Nanobody variants against a putative transcriptional regulator from Marinitoga

The site on this putative transcriptional regulator from Marinitoga posed a problem of mixed chemistry. Hydrophobic loop residues lay beside a helix bearing both positive and negative charges, so a binder had to cover nonpolar surface while accommodating the polar groups around it. All structures and effects described here were computed by structure prediction, and none was measured.

Target sequence: MLEELMKILADKTRLRILNLLFYRPHCVCELTKILDLPQSTVSRHISKMRLIGIIMPKKMGTLTKYSINDKIANKFIFFNYLKHDLFNEYSEDIERSKEYVVLDNNCNL

Starting nanobody: QLQLVESGGGLVQAGGSMRLSCAASRNVDIFAAGWHRQAPGKQRELVAKIVRRRTEYADSVKGRFTISRDNTKNTVYLQMNSLKVEDTAVYYCSAIDFSDFGIYWGQGTQVTVSS

Predicted complex (target, then binder):
């Protein structure tokens, strides 16, 4: 588990995704717009993070959003420090998260 | 559990104005809010949203509709001007509560625009 988790964390895009999901749940459409990346790229990273279990889908009405899996995140105490460091490193992503909010049915991947 | 209640709908002549209200059941910090509409036989569409101080509108309502909110009343408004028959629909409000980032829906209010 720990080795696989460290492999997942060793990628800038997945760290940026993790930072955003520590802040609030996001759908893939929000992530693609905030990160300025193709949907296929974001979806691939989400699939890897979901497979290891660090994130999980959450149905919110007709939308699927992803959130941190607290059972996994709370298993390793370094996540408390990582959350703080990610927030500081990728603060521009957080500002965009406050701006780009999907409220309709068009973000289900 | 947040409940949203729409009011202000009804019958109005084309060219007229109407204001919809969406009241939250408790004191909440609203992260984002929107107005959606669904005409008979059509899919529900987002017509206006507000995130912080930023607003966005569907092209079909731009310049005619204005979304706003009053945080002291926990209420979101949709001002609809220059109404057209094609604006006839059930209007739903939605909001994202800052505390849990959950999306909540009202039950809807009918707006009917007669020629």
């Amino acid at each position: 588990m720990l080795e696989e988790l460290m492999k997942i964390l060793a990628d800038k895009t997945r760290l940026r995704i993790l930072n955003l999901l520590f802040y609030r749940p996001h759908c893939v459409c929000e992530l693609t717009k905030i990160l300025d990346l193709p949907q296929s790229t974001v979806s691939r990273h989400i699939s890897k993070m979901r497979l290891i279990g660090i994130i999980m889908p959450k149905k919110m009405g007709t939308l699927t959003k992803y959130s941190i899996n607290d059972k996994i995140a709370n298993k390793f105490i370094f996540f408390n420090y990582l959350k703080h460091d990610l927030f500081n490193e990728y603060s521009e992503d957080i500002e965009r998260s406050k701006e780009y909010v999907v409220l309709d049915n068009n973000c289900n991947l | 559990q947040l409940q949203l209640v729409e009011s202000g709908g009804g019958l109005v002549q084309a060219g007229g104005s109407m204001r919809l209200s969406c009241a939250a059941s408790r004191n909440v910090d609203i992260f984002a809010a929107g107005w959606h509409r669904q005409a008979p036989g059509k899919q529900r569409e987002l017509v206006a949203k507000i995130v912080r101080r930023r607003t966005e509108y569907a092209d079909s309502v731009k310049g005619r509709f204005t979304i706003s909110r009053d945080n002291t009343k926990n209420t979101v408004y949709l001002q609809m001007n220059s109404l057209k028959v094609e604006d006839t629909a059930v209007y739903y409000c939605s909001a994202i509560d800052f505390s849990d980032f959950g999306i909540y829906w009202g039950q809807g209010t009918q707006v009917t625009v007669s020629s």

Residues are numbered sequentially along each chain, without an antibody numbering scheme. Each variant was made from the reference, meaning the best design up to that point, and compared with it.

The first variant carried Lys49Glu in CDR2, where the lysine hydrogen-bonded to the backbone of target Val101 and lay against target Leu103. It was predicted to bind more weakly, and no reliable pose emerged. Glutamate cannot donate a hydrogen bond to a backbone carbonyl, which may explain the loss.

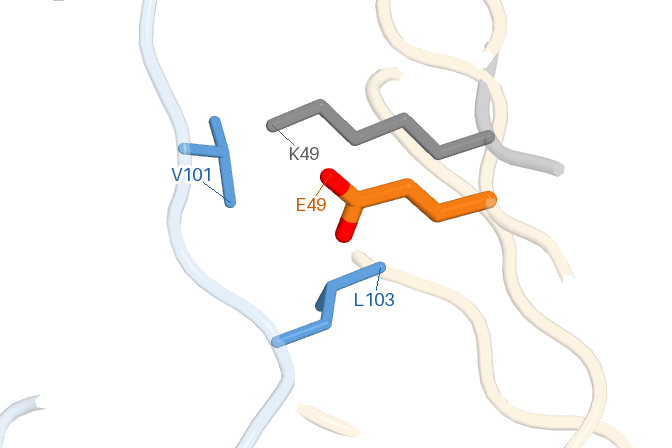
Lys49Glu beside target Val101 and Leu103, with the old side chain gray, the new one orange and target residues blue. The close-ups each come from a single predicted structure, whose polar contacts are dashed; some don't hold up in repeat predictions, and the text doesn't count them.

Phe101Glu replaced a CDR3 ring that rested on target Arg24 and Pro25. Predicted binding weakened, and the complex could not be modelled with confidence. A possible attraction to the arginine apparently did not make up for the lost nonpolar packing.

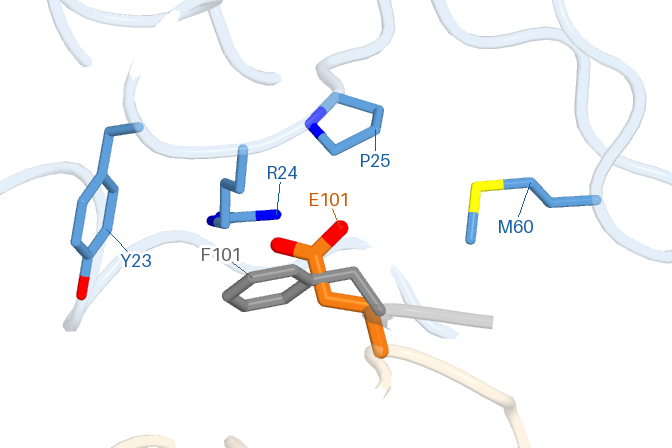
Phe101Glu with target Tyr23, Arg24, Pro25 and Met60.

In CDR1, Ala32Val enlarged a side chain that touched target Val101. This variant was also predicted to bind more weakly. Its pose was uncertain, but a branched side chain may have been too bulky for the space.

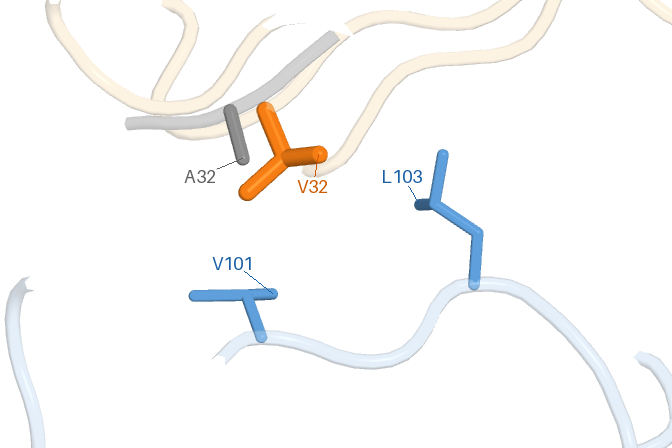
Ala32Val with target Val101 and Leu103.

Phe101Val put a smaller hydrophobic residue in place of the ring over target Arg24 and Pro25. The prediction was for weaker binding, again without a dependable pose. Taken with the glutamate result, this suggested that the patch needed a broad ring as well as nonpolar character.

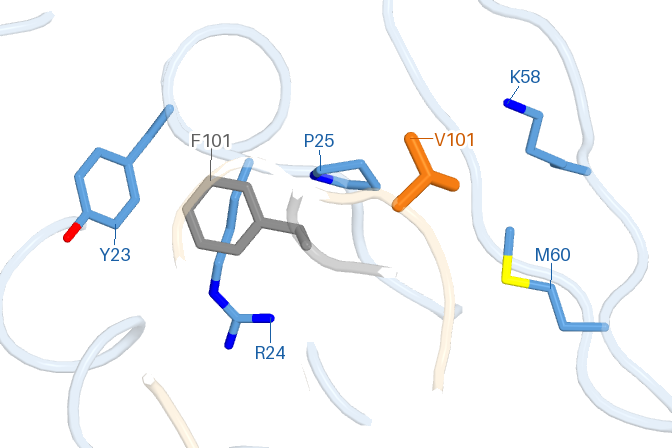
Phe101Val with target Tyr23, Arg24, Pro25, Lys58 and Met60.

Val51Ala trimmed a CDR2 residue lying against target Glu99 and Val101. The variant was predicted to bind far more tightly and became the reference. Alanine kept both contacts while its binder neighbours adjusted. Lys49 gained a hydrogen bond to the backbone of target Asn108, Arg52 reached target Glu99, and Arg54 met target Tyr100 while losing its salt bridge to Glu99. The smaller side chain probably let CDR2 settle more closely.

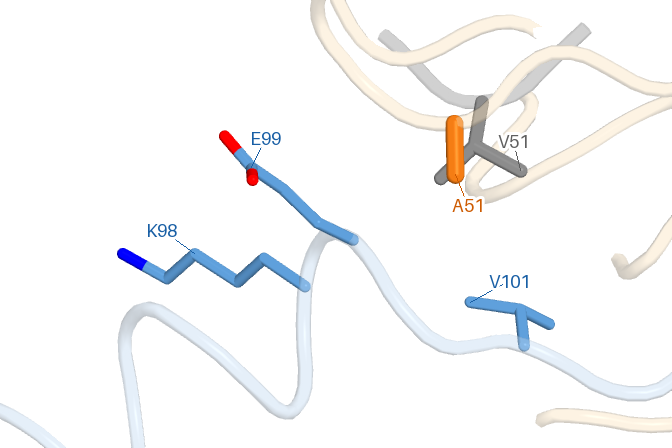
Val51Ala with target Lys98, Glu99 and Val101.

Arg52Asp reversed a CDR2 charge facing the target helix. The arginine formed a salt bridge with Glu95 and touched both Glu99 and the like-charged Lys98. Predicted binding was about the same, and the reference kept arginine. Aspartate still touched Lys98 but sat near both glutamates, so relief of one repulsion may have offset the new ones and the lost bridge.

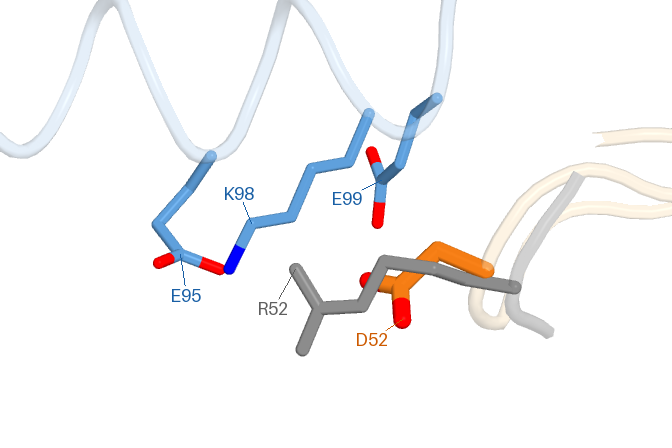
Arg52Asp with target Glu95, Lys98 and Glu99.

Phe98Arg changed a CDR3 residue that only grazed target Tyr23. Tighter binding was predicted, and the mutation was carried forward. Arginine made similarly marginal contact in this model, so the contacts did not explain the gain.

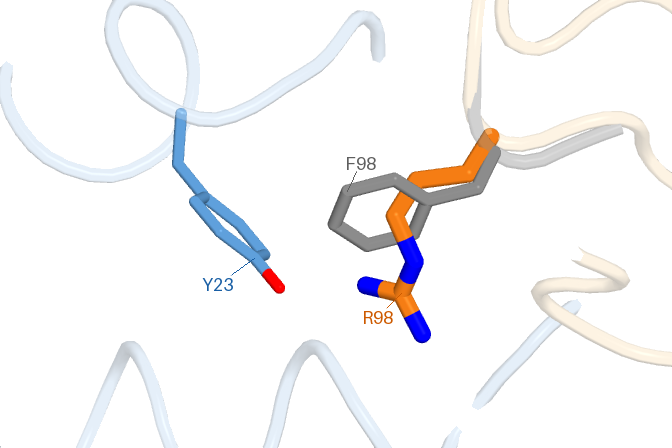
Phe98Arg with target Tyr23.

Glu56Asn removed a CDR2 charge that scarcely reached Leu109, the target's last residue. This variant was predicted to bind more tightly and became the next reference. Asparagine hydrogen-bonded to the Leu109 backbone, and binder Leu46 came against target Asn108. A neutral hydrogen-bond donor plausibly suited the acidic chain end better than another carboxylate did.

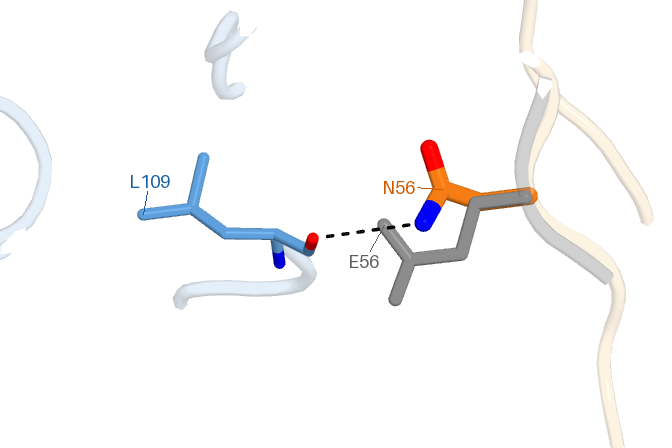
Glu56Asn with target Leu109.

Arg54Tyr altered a CDR2 residue that now lay along target Glu99 and Tyr100 and hydrogen-bonded to the Leu109 backbone. Binding was predicted to weaken. Tyrosine retained all those contacts, leaving the cause unclear, although positive charge may have helped near Glu99 and the chain end.

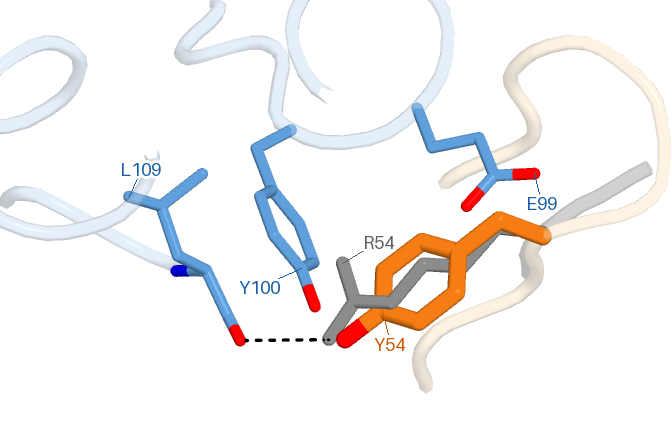
Arg54Tyr with target Glu99, Tyr100 and Leu109.

In CDR3, Ile103Tyr replaced a side chain nestled against target Met60 and Leu103. The variant was predicted to bind more weakly. Tyrosine kept both partners, reached target Leu63 and Lys65, and hydrogen-bonded to Lys65 and the Val102 backbone. Among other shifts, however, binder His36 lost a hydrogen bond to target Asp104, and binder Leu46 left target Asn108. The larger ring may have won its local contacts by displacing the framework.

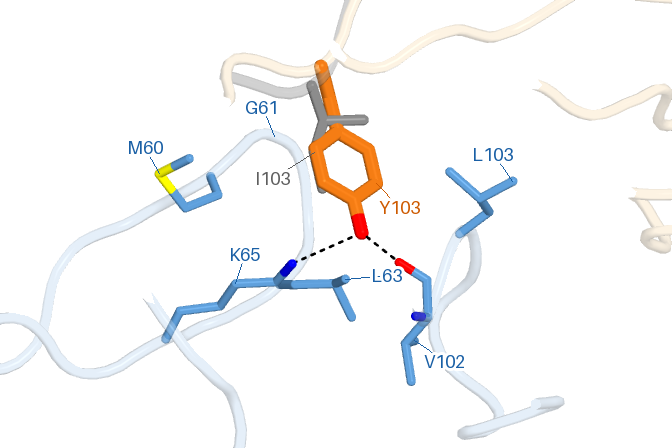
Ile103Tyr with target Met60, Leu63, Lys65, Val102 and Leu103.

Phe101Tyr added a hydroxyl to the ring covering target Arg24 and Pro25. Computed binding was essentially unchanged, and phenylalanine stayed. Tyrosine covered the same pair, supporting the idea that the aromatic ring was what glutamate and valine had lacked.

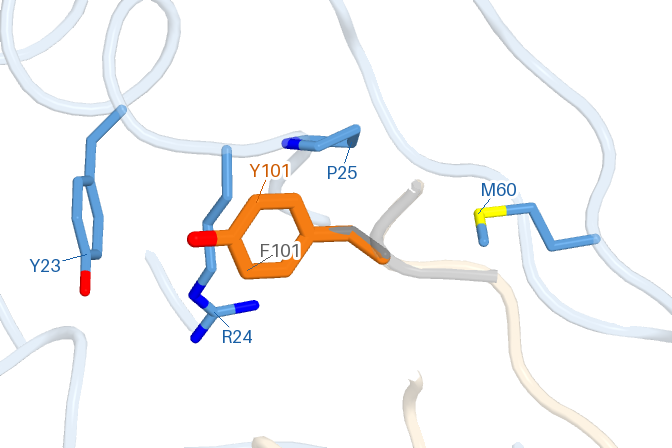
Phe101Tyr with target Tyr23, Arg24, Pro25 and Met60.

Lys49Arg exchanged the lysine that touched target Leu103 and bonded to the backbones of Val101 and Asn108. It was predicted to bind about as tightly as the reference and was not retained. Arginine preserved those contacts and added a bond to the target Asn106 backbone. Meanwhile, binder Asn56 lost its bond to target Leu109 and binder Arg54 approached the like-charged target Lys33, perhaps cancelling the benefit.

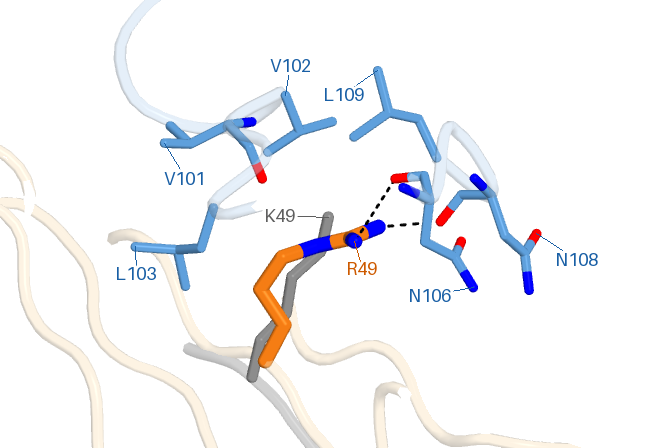
Lys49Arg with target Val101, Leu103, Asn106, Asn108 and Leu109.

Phe31Gln substituted a polar side chain for the CDR1 ring spanning target Tyr23, Arg24, Lys98 and Val101. Much weaker binding was predicted. Glutamine held only Val101, and binder His36 lost contact with target Asp104. The ring had probably seated the binder by bridging two stretches of the target chain.

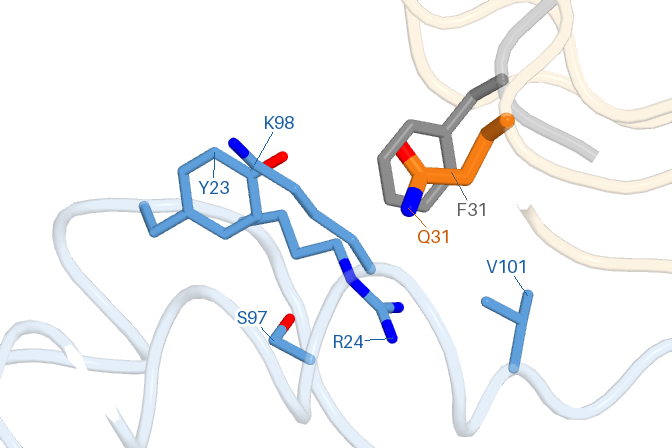
Phe31Gln with target Tyr23, Arg24, Ser97, Lys98 and Val101.

At the base of CDR3, Ser94Tyr introduced a large ring where serine just brushed target Leu103. The variant was predicted to bind far more weakly. No trustworthy pose was obtained, though crowding was a plausible cause.

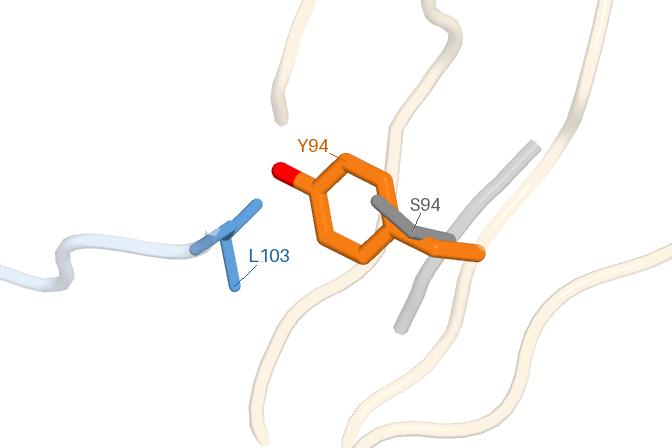
Ser94Tyr with target Leu103.

Ser94Leu put an aliphatic side chain at the same spot on the edge of target Leu103. Predicted binding was weaker than for the reference. Leucine made fuller contact with that residue, but binder Ile103 lost its own hold on it, and the hydrogen bond from binder His36 to target Asp104 disappeared. The added bulk seemed to compete with existing packing.

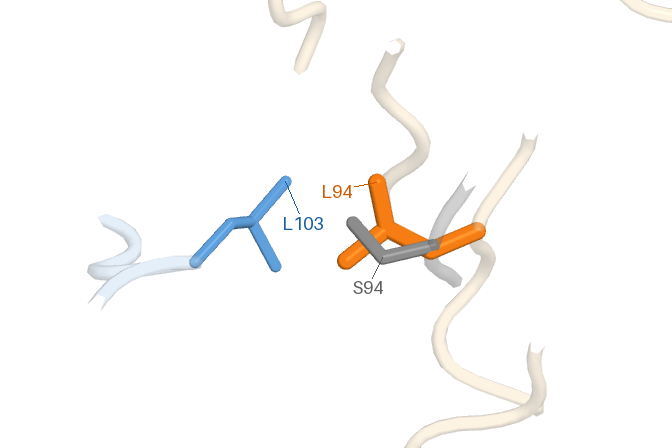
Ser94Leu with target Leu103.

Asp100Glu lengthened a CDR3 acid that lay just within reach of target Lys58. This variant was predicted to bind more weakly. Glutamate found no consistent partner, and binder His36 again lost its bond to target Asp104. How one extra methylene produced that change was unclear.

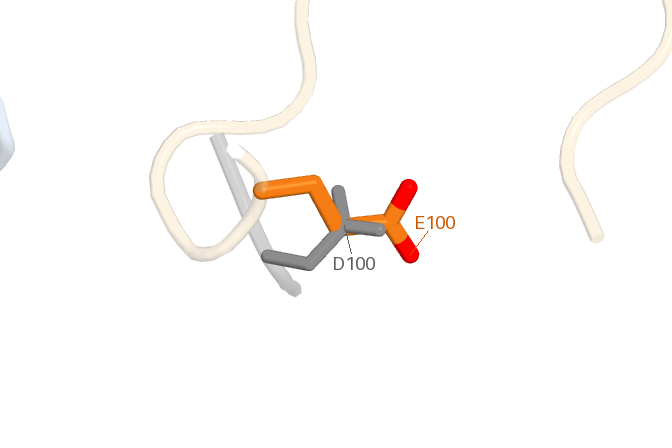
Asp100Glu, with no target residue close enough to be drawn.

Ser94His placed a polar ring where serine skimmed target Leu103. Binding was predicted to be far weaker. Histidine lay against Leu103 with no other contact changes to explain the drop, but all three replacements at this position were consistent with a shortage of room.

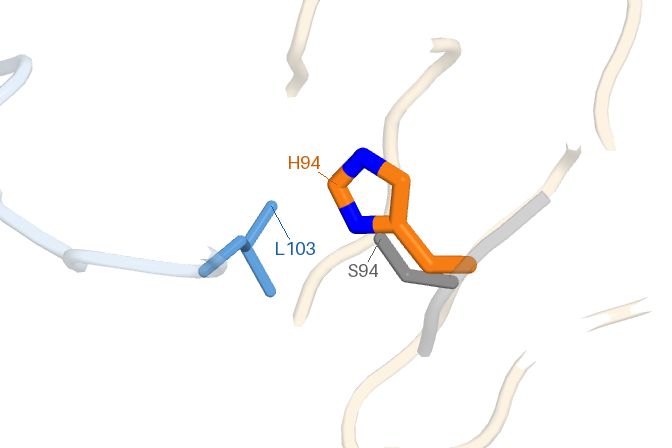
Ser94His with target Leu103.

The best design overall combined Val51Ala, Glu56Asn and Phe98Arg. It was predicted to bind far more tightly than the starting nanobody, and its interface was modelled with confidence.

Final nanobody: QLQLVESGGGLVQAGGSMRLSCAASRNVDIFAAGWHRQAPGKQRELVAKIARRRTNYADSVKGRFTISRDNTKNTVYLQMNSLKVEDTAVYYCSAIDRSDFGIYWGQGTQVTVSS

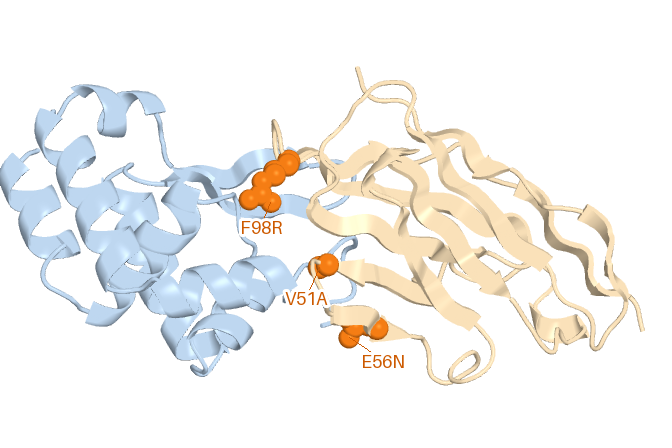
The final complex, with the target pale blue, the binder pale orange, and the Val51Ala, Glu56Asn and Phe98Arg side chains as orange spheres.

The predictions favored a binder with aromatic rings at two positions: Phe31 across target Tyr23, Arg24, Lys98 and Val101, and phenylalanine or tyrosine at 101 over target Arg24 and Pro25. The backbone of the target's terminal loop was best met by hydrogen-bond donors, namely lysine or arginine at binder position 49, arginine at 54 and asparagine at 56. Arginine was also preferred at 98, where it hydrogen-bonded to target Tyr23 in the final model, while position 52 tolerated either charge.

Close to target Val101 and Leu103, the predictions favored small binder residues at Ala32, Ala51 and Ser94, with Ile103 and the unvaried Ile96 supplying aliphatic packing. The changes to avoid were extra bulk at binder positions 32, 51, 94 and 103, an acid at 49, a longer acid at 100, and loss of either ring at 31 or 101. Several variants with weaker predicted binding lost the bond between binder His36 and target Asp104, so a new contact was best judged alongside what it displaced.